# Nanobody substitutions against a bS18 acetyltransferase

The target is [ribosomal protein bS18]-alanine N-acetyltransferase from Ruminococcus.

Target sequence: MLTIVKMNEENVEQAAQVAAQCLREAWSVETCRKQLTNPNDTTLVAFESDKAVGFLSCWCIAGEAEINNVCVLPDHRRKGIAKAMFDKLAELLPDAQSWVLEVRESNTAAIALYESLGFSPAGVRRNFYEDPTENAVIMVK

Starting nanobody, numbered sequentially along the chain: QLQLVESGGGLVQAGGSMRLSCAASRNIPGFMVGWHRQAPGKQRELVAKIFREAQDYADSVKGRFTISRDNTKNTVYLQMNSLKVEDTAVYYCAAYDGSRGKEYWGQGTQVTVSS

This is the structural model for those sequences.
């Protein structure tokens, strides 16, 4: 029942709804719609049956991909949904030569997930996050 | 809130060079920054973008324009060489925050290439 699809005109509102439930400063519906015509954007929505349960946004420019946002609804975590979204992303971006993301230094669960996906720490950006102030770990693959 | 201010435009002869600057009002680590241009009667088009260490260019400017960034000055540059009359346009700087889905635009700077 799990399907991973690109965000499109038919699912954009459901995508924004998932993002709003998981992310502190989520993309609005309007922003999600603007990304439908952005050639550098690849945004994925995970569905269990008819329910959107996951969101992943990625920009890829000149072979360098950055994960902007990743979330899975709390009730649907630990079921391999994030890994499935990353696997689909790699399939859609076969020309990506490097991958980068930022994560709060204290977010050990997310760091462990990214390490299991092949990311490694590559640096620290001091005081990158606010509310509360916190360093970002830069992770690359 | 972020403000972008372009500078460096003006009149230049064909074959000449010019450097545009885009000064940001604060540090914008992780934002994609692009230069766009709009010629009279045409739609705005992206000519160059920089994202972390990666740069990309429109085919019409590849090999002639170079985008770069100086994080100590919160400034992005567009070095334009071998300028052609068809490069005449208002050039806009834009910054994009992918995590928050926000974009910011400058007011533009005029570049006029005379033959």
């Amino acid at each position: 029942m799990l399907t991973i699809v690109k965000m499109n005109e038919e699912n954009v509102e459901q995508a924004a709804q998932v993002a709003a439930q998981c992310l502190r400063e989520a993309w609005s519906v309007e922003t999600c719609r603007k990304q439908l015509t952005n050639p550098n954007d690849t945004t994925l929505v995970a569905f269990e049956s008819d329910k959107a349960v996951g969101f992943l946004s990625c920009w890829c420019i000149a072979g360098e991909a950055e994960i902007n946002n990743v979330c899975v609804l709390p009730d649907h975590r630990r079921k391999g949904i994030a890994k499935a979204m990353f696997d689909k992303l790699a399939e859609l971006l076969p020309d990506a030569q490097s991958w980068v993301l930022e994560v709060r230094e204290s977010n050990t669960a997310a760091i462990a997930l990214y390490e299991s996906l092949g990311f490694s720490p590559a640096g620290v950006r001091r005081n990158f996050y606010e509310d509360p102030t916190e360093n970002a770990v830069i992770m690359v693959k | 809130q972020l403000q972008l201010v372009e500078s460096g435009g003006g009149l230049v002869q064909a074959g000449g060079s010019m450097r545009l600057s885009c000064a940001a009002s604060r540090n914008i680590p992780g934002f994609m920054v692009g230069w766009h241009r709009q010629a009279p009667g045409k739609q705005r088009e992206l000519v160059a973008k920089i994202f972390r260490e990666a740069q990309d260019y429109a085919d019409s400017v590849k090999g002639r324009f170079t985008i770069s960034r100086d994080n100590t000055k919160n400034t992005v540059y567009l070095q334009m060489n071998s300028l052609k009359v068809e490069d005449t346009a208002v050039y806009y700087c834009a910054a994009y925050d992918g995590s928050r889905g926000k974009e910011y635009w400058g007011q533009g700077t005029q570049v006029t290439v005379s033959s």

Every structure and binding effect here is a computed prediction, not a measurement.

## Design 1: E53Y/D97L

With E53Y/D97L, predicted affinity falls far below that of the starting nanobody, which remains the incumbent. Binder E53 and D97 only graze target E64 and W59, respectively. The variant cannot be placed reliably on the target, so contacts do not explain the loss.

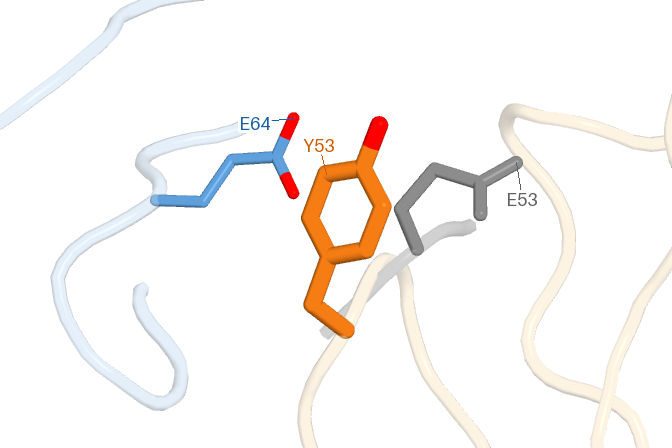
E53Y near target E64, with the old side chain gray, the new one orange and target residues blue. Only one of the repeated predictions is pictured each time, with dashes for its possible hydrogen bonds; the discussion ignores those that don't recur across predictions.

## Design 2: Y96F/S99K

If we introduce Y96F/S99K, we see tighter predicted binding, and this design becomes the incumbent. In CDR3, K99 keeps serine's backbone hydrogen bond to target N69 and adds salt bridges to target E66 and E102, plus hydrogen bonds to the I67 and N68 backbone. Lysine's reach and charge probably suit this acidic patch. Binder F96 may also contribute, retaining target W59 and adding Q35.

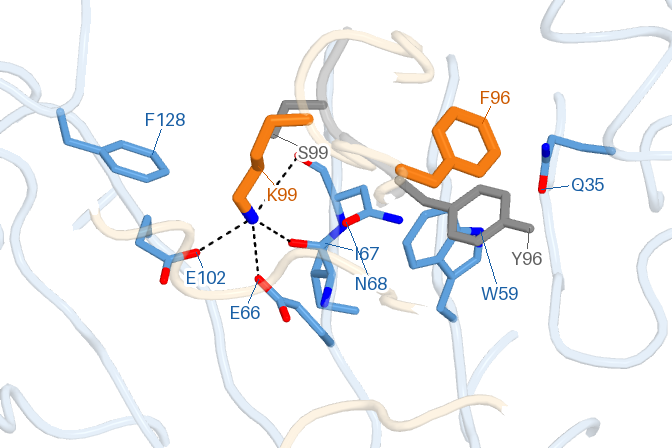
Y96F/S99K with target Q35, W59, E66, N68 and E102.

## Design 3: K49Y/G98L/R100N

The K49Y/G98L/R100N variant is predicted to bind far worse than the incumbent. No reliable complex emerges, leaving the cause uncertain. At stake are K49's hydrogen bond to target N40, G98's backbone bond to target W27 and R100's salt bridge to target E25.

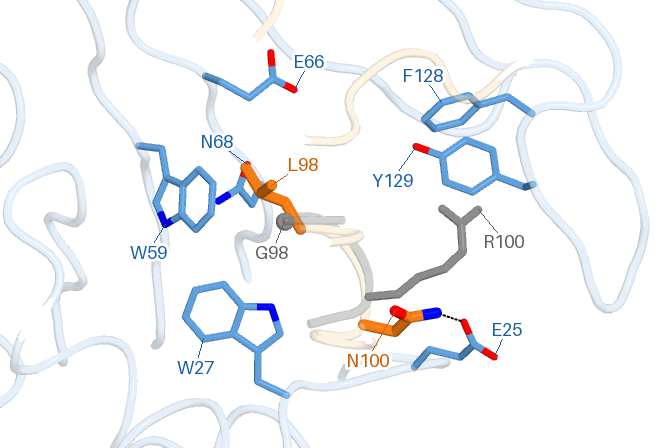
G98L/R100N with target E25, W27, W59 and N68.

## Design 4: R52Q/G98R

With R52Q/G98R, predicted affinity worsens. Binder Q52 trades packing against target V100 for a hydrogen bond to E66. Binder R98 keeps the backbone bond to target W27 and gains salt bridges to E66 and E102, but approaches the target's positive R125. That repulsion, or binder M32 losing target I61, may outweigh the gains.

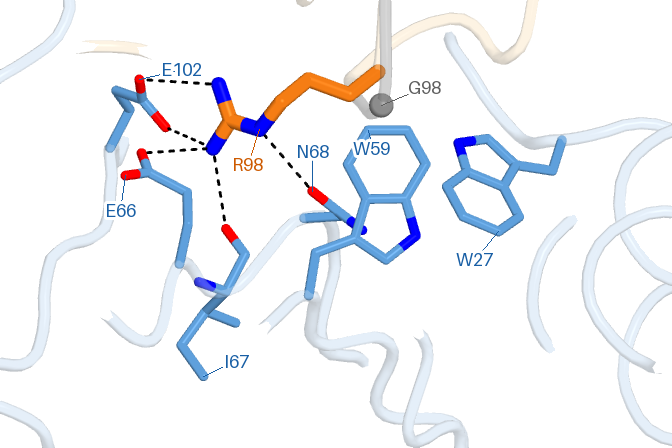
G98R with target W27, W59, E66 and E102.

## Design 5: G30N/M32T/R100K

Introducing G30N/M32T/R100K gives looser predicted binding. Binder N30 gains hydrogen bonds to target E66 and E102, and K100 pairs with target E130 as well as E25. However, T32 only brushes target W59, where methionine lies against both W59 and I61, and binder K49 loses target N40. The lost hydrophobic cover may matter more than the added polar contacts.

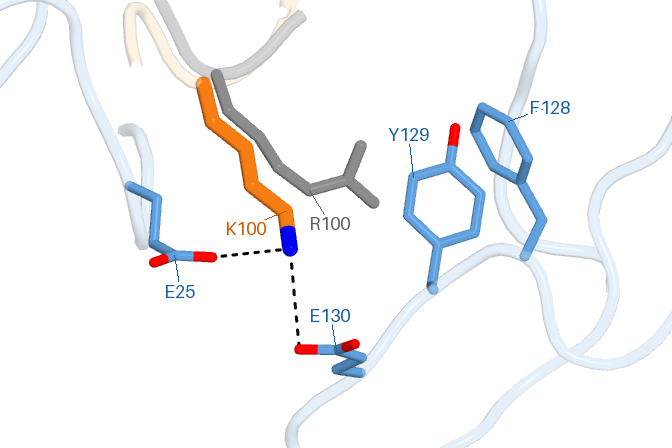
R100K with target E25, F128, Y129 and E130.

## Design 6: R52K/E53H

The R52K/E53H variant is predicted to bind about as well as the incumbent, which stays. Position 52 shifts its packing from target V100 to E64, while H53 loses glutamate's backbone hydrogen bond to target E64. These changes may be minor or may cancel.

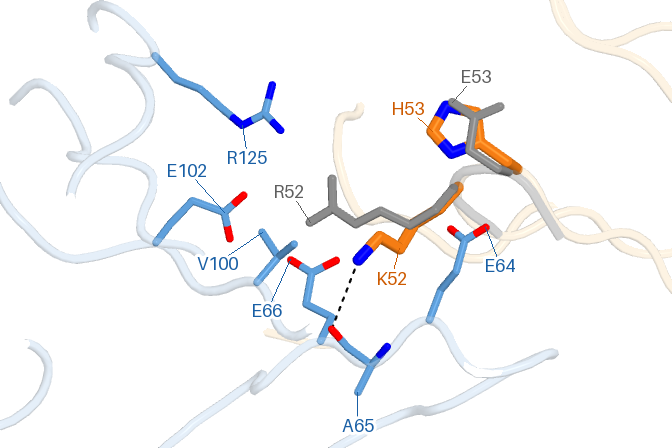
R52K/E53H with target E64, E66 and V100.

## Design 7: F96L/E103Y

For F96L/E103Y, computed affinity declines. The smaller L96 keeps target W59 but loses Q35. Binder Y103 rests against target K34 and hydrogen-bonds to Q35, giving up glutamate's salt bridge to K34. Either the reduced packing or the missing charge pair could be responsible.

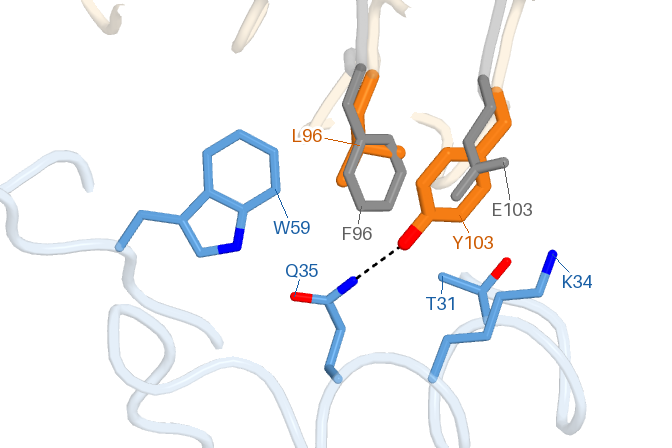
F96L/E103Y with target T31, K34, Q35 and W59.

## Design 8: P29N/R52H/K99R

If we make P29N/R52H/K99R, modeled binding loosens. Binder N29 loses proline's contact with target F128, while H52 adds a hydrogen bond to target E66. Binder R99 still pairs with target E102 and reaches Y129, but loses the E66 salt bridge and packing against N68 and F128. Arginine's broad tip may fit less well than lysine's, though it is not tested alone.

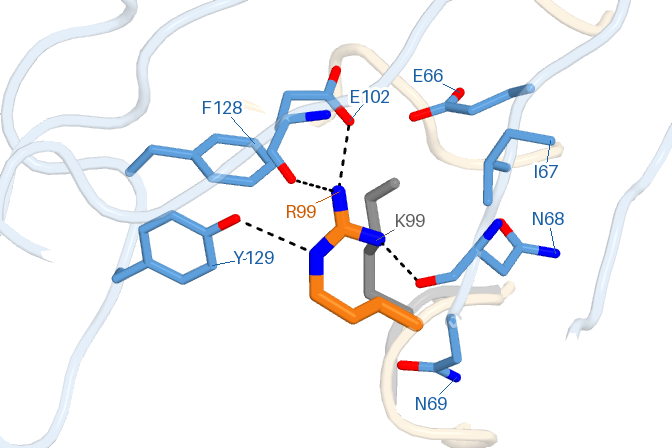
K99R with target E66, N68, E102, F128 and Y129.

## Design 9: G101N/E103D

The G101N/E103D variant looks, by prediction, like a far worse binder than the incumbent. N101 puts a side chain against target W27 and T31, and binder G98 loses its backbone bond to W27. Binder D103 keeps the negative charge but loses target K34, presumably because aspartate is shorter than glutamate.

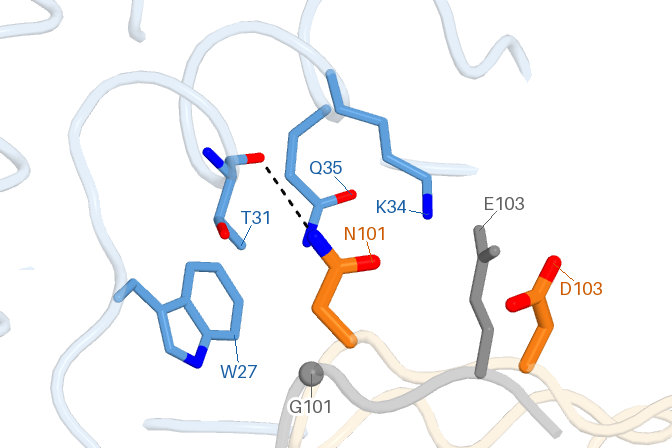
G101N/E103D with target W27, T31, K34 and Q35.

## Design 10: P29Y/G30V

With P29Y/G30V, predicted affinity holds roughly steady, and the incumbent stays. Binder Y29 keeps target R125 but loses F128, which binder V30 now touches. One contact seems simply to replace another.

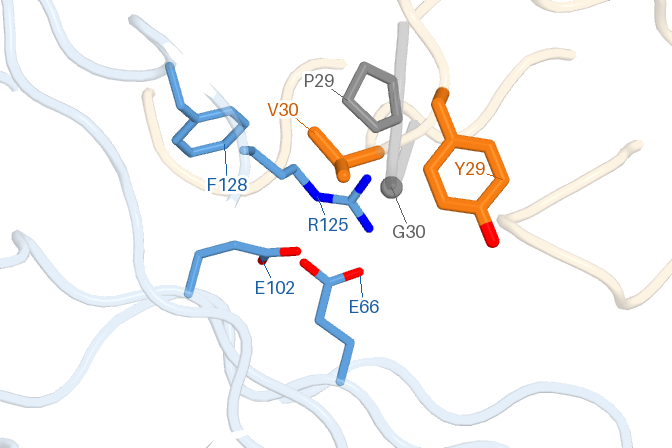
P29Y/G30V with target E66, E102, R125 and F128.

## Design 11: F51L/R52L

Introducing F51L/R52L tightens predicted binding, giving a new incumbent. In CDR2, L51 preserves phenylalanine's packing against target W59, I61 and E66, so a ring appears unnecessary. Position 52 moves from target V100 to E64, which binder A54 now also contacts. The leucines may let the loop settle better, but their effects cannot be separated.

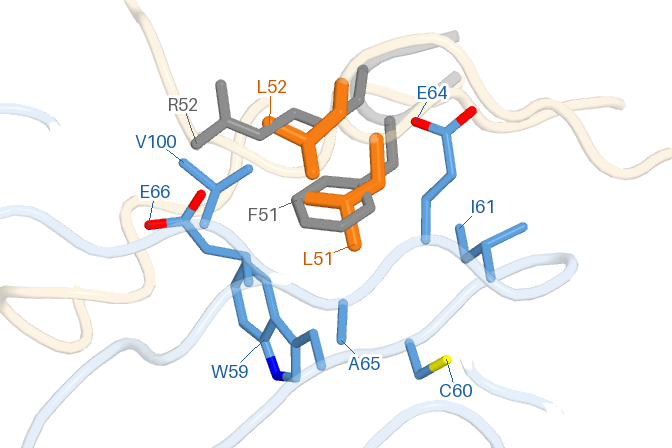
F51L/R52L with target W59, I61, E64, E66 and V100.

## Design 12: P29F/G30N/E53S

The P29F/G30N/E53S variant is predicted to bind better than the incumbent and replaces it. In CDR1, F29 extends proline's contacts with target R125 and F128 to E102 and I138. Where glycine offers little contact, N30 hydrogen-bonds to target E102 and lies against F128. Binder S53 keeps the backbone bond to target E64 and adds a side-chain bond; a hydroxyl plausibly suits this acidic neighbor better than another carboxylate.

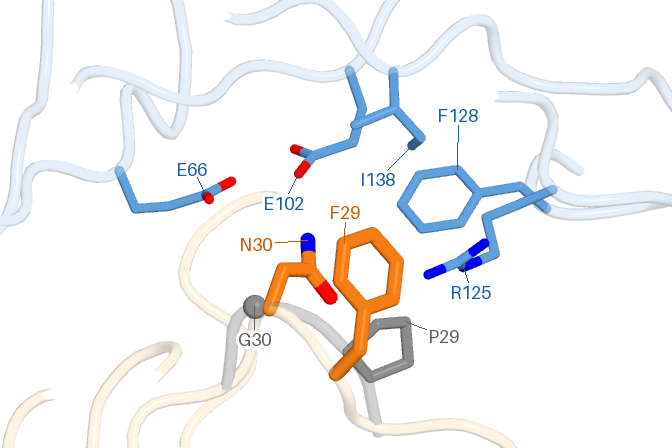
P29F/G30N with target E102, R125, F128 and I138.

## Design 13: S53T/G98D

With S53T/G98D, predicted affinity drops sharply. Binder T53 retains the side-chain bond to target E64 but loses the backbone bond. D98 presses against target W59 and N68 and brings negative charge near E66, probably a repulsive arrangement. Binder F29 also loses target E102, F128 and I138.

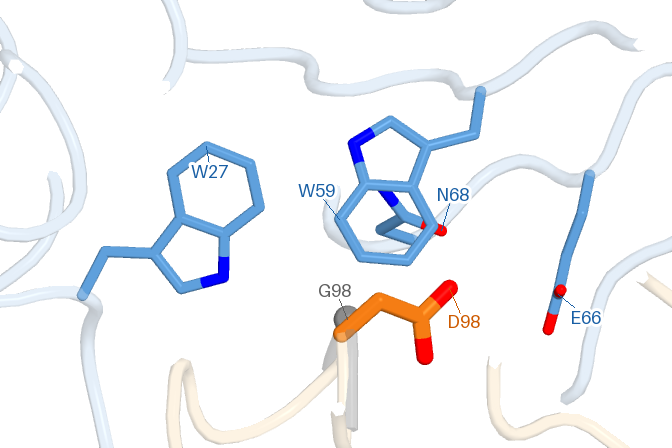
G98D with target W27, W59, E66 and N68.

## Design 14: N27P/K49H/G101L

If we introduce N27P/K49H/G101L, we see much looser predicted binding. Binder N27 has little contact to lose, but H49 forfeits lysine's hydrogen bond to target N40. L101 exchanges glycine's backbone bond to target T31 for packing against W27, T31 and Q35. As with G101N, binder G98 loses its bond to target W27, suggesting that a side chain at 101 displaces the loop.

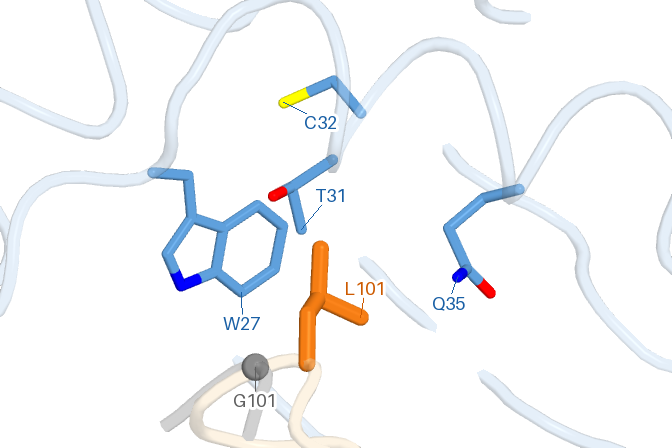
G101L with target W27, T31, C32 and Q35.

## Design 15: F31Q/A54H/R100V

The F31Q/A54H/R100V variant is modeled as a far worse binder than the incumbent. Binder V100 still touches target E25 but cannot form arginine's salt bridge or its hydrogen bond to the target F128 backbone. H54 loses target E64, and Q31 loses a glancing contact with target W59. Binder F29 and M32 also shed packing, so the cause may be distributed.

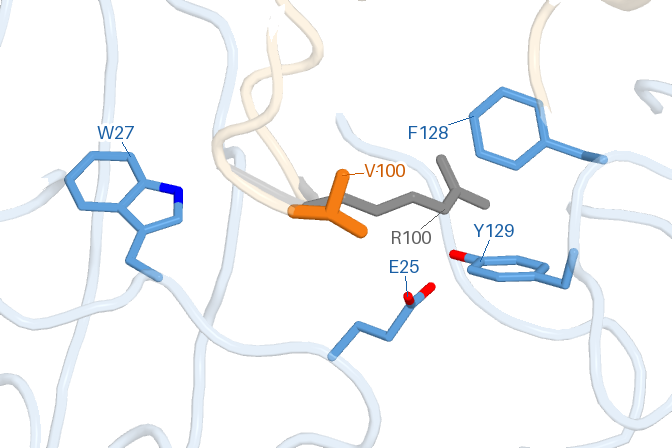
R100V with target E25, W27, F128 and Y129.

## Design 16: D56A/G98L

For D56A/G98L, computed affinity falls steeply. Binder position 56 only skims target I61 before and after. L98 keeps the backbone bond to target W27 and gains packing against W59 and N68, but loses the bond to N69. Binder F29, N30 and M32 lose contacts too, suggesting that added bulk unseats CDR1.

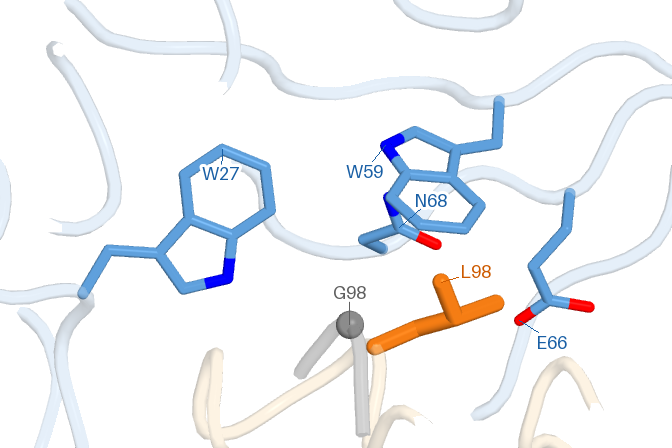
G98L with target W27, W59, E66 and N68.

## Design 17: K49N/L51N

Making K49N/L51N greatly loosens predicted binding. The shorter N49 scarcely reaches target N40 and I61. Binder N51 hydrogen-bonds to target E66 but abandons leucine's packing against W59, C60 and I61, and binder F29 loses much of its contact. A small polar amide seems poorly matched to that hydrophobic surface.

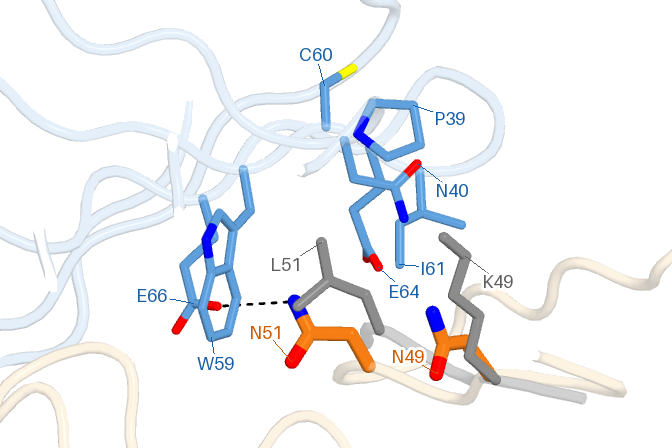
K49N/L51N with target N40, W59, C60, I61 and E66.

## Design 18: F29T/D56G/G98Y

The F29T/D56G/G98Y variant is expected to bind far worse than the incumbent. T29 loses phenylalanine's broad packing and only grazes target R125, while G56 gives up a marginal contact. Y98 lies against target W59, E66 and N68 but loses the backbone bond to N69, and binder K49 loses target N40. Both lost packing and crowding could contribute.

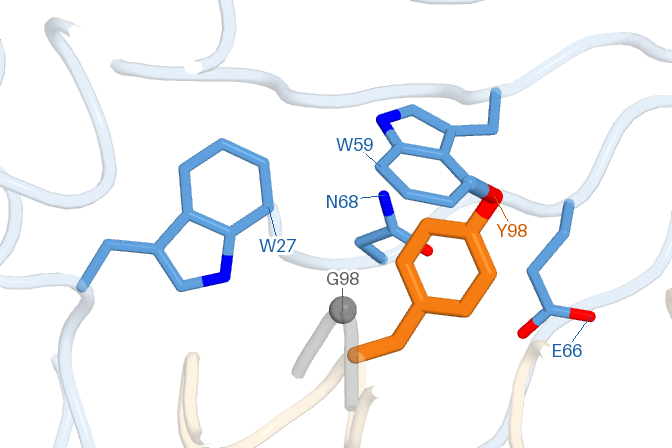
G98Y with target W27, W59, E66 and N68.

## The best design and what the target wants

Design 12 is best overall, combining Y96F/S99K, F51L/R52L and P29F/G30N/E53S. It is predicted to bind far better than the start, with a confidently modeled interface.

Final sequence: QLQLVESGGGLVQAGGSMRLSCAASRNIFNFMVGWHRQAPGKQRELVAKILLSAQDYADSVKGRFTISRDNTKNTVYLQMNSLKVEDTAVYYCAAFDGKRGKEYWGQGTQVTVSS

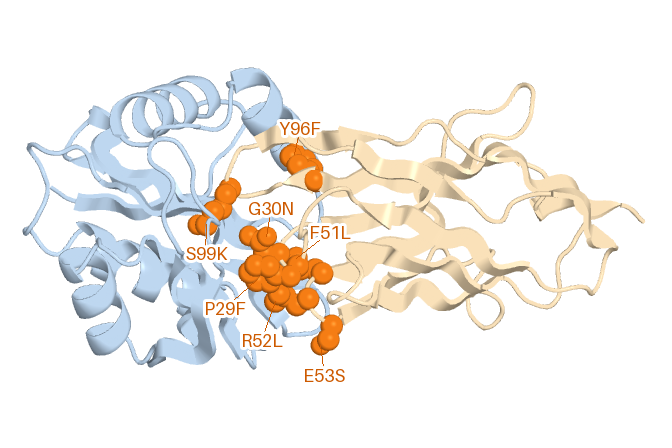
The final complex, with the target pale blue, the binder pale orange and side chains that differ from the start as orange spheres.

The predictions favor hydrophobic cover around target W59 and I61, supplied by binder M32, L51 and F96, with leucine at 52 and a small A54 nearby. They also favor phenylalanine at 29 against target R125, F128 and I138.

Around this packing, the favored polar residues match specific partners: K99 and N30 at target E102, R100 at target E25, E103 at target K34, K49 at target N40 and S53 at target E64. Reach and shape appear to matter alongside charge.

The predictions favor keeping glycine at binder 98 and 101, where the backbone bonds to target W27, N69 and T31; every design replacing either fares worse. They also argue against small polar residues at 32 and 51 and shorter side chains at 49 and 103. Because substitutions always come in groups, each positional preference remains an inference.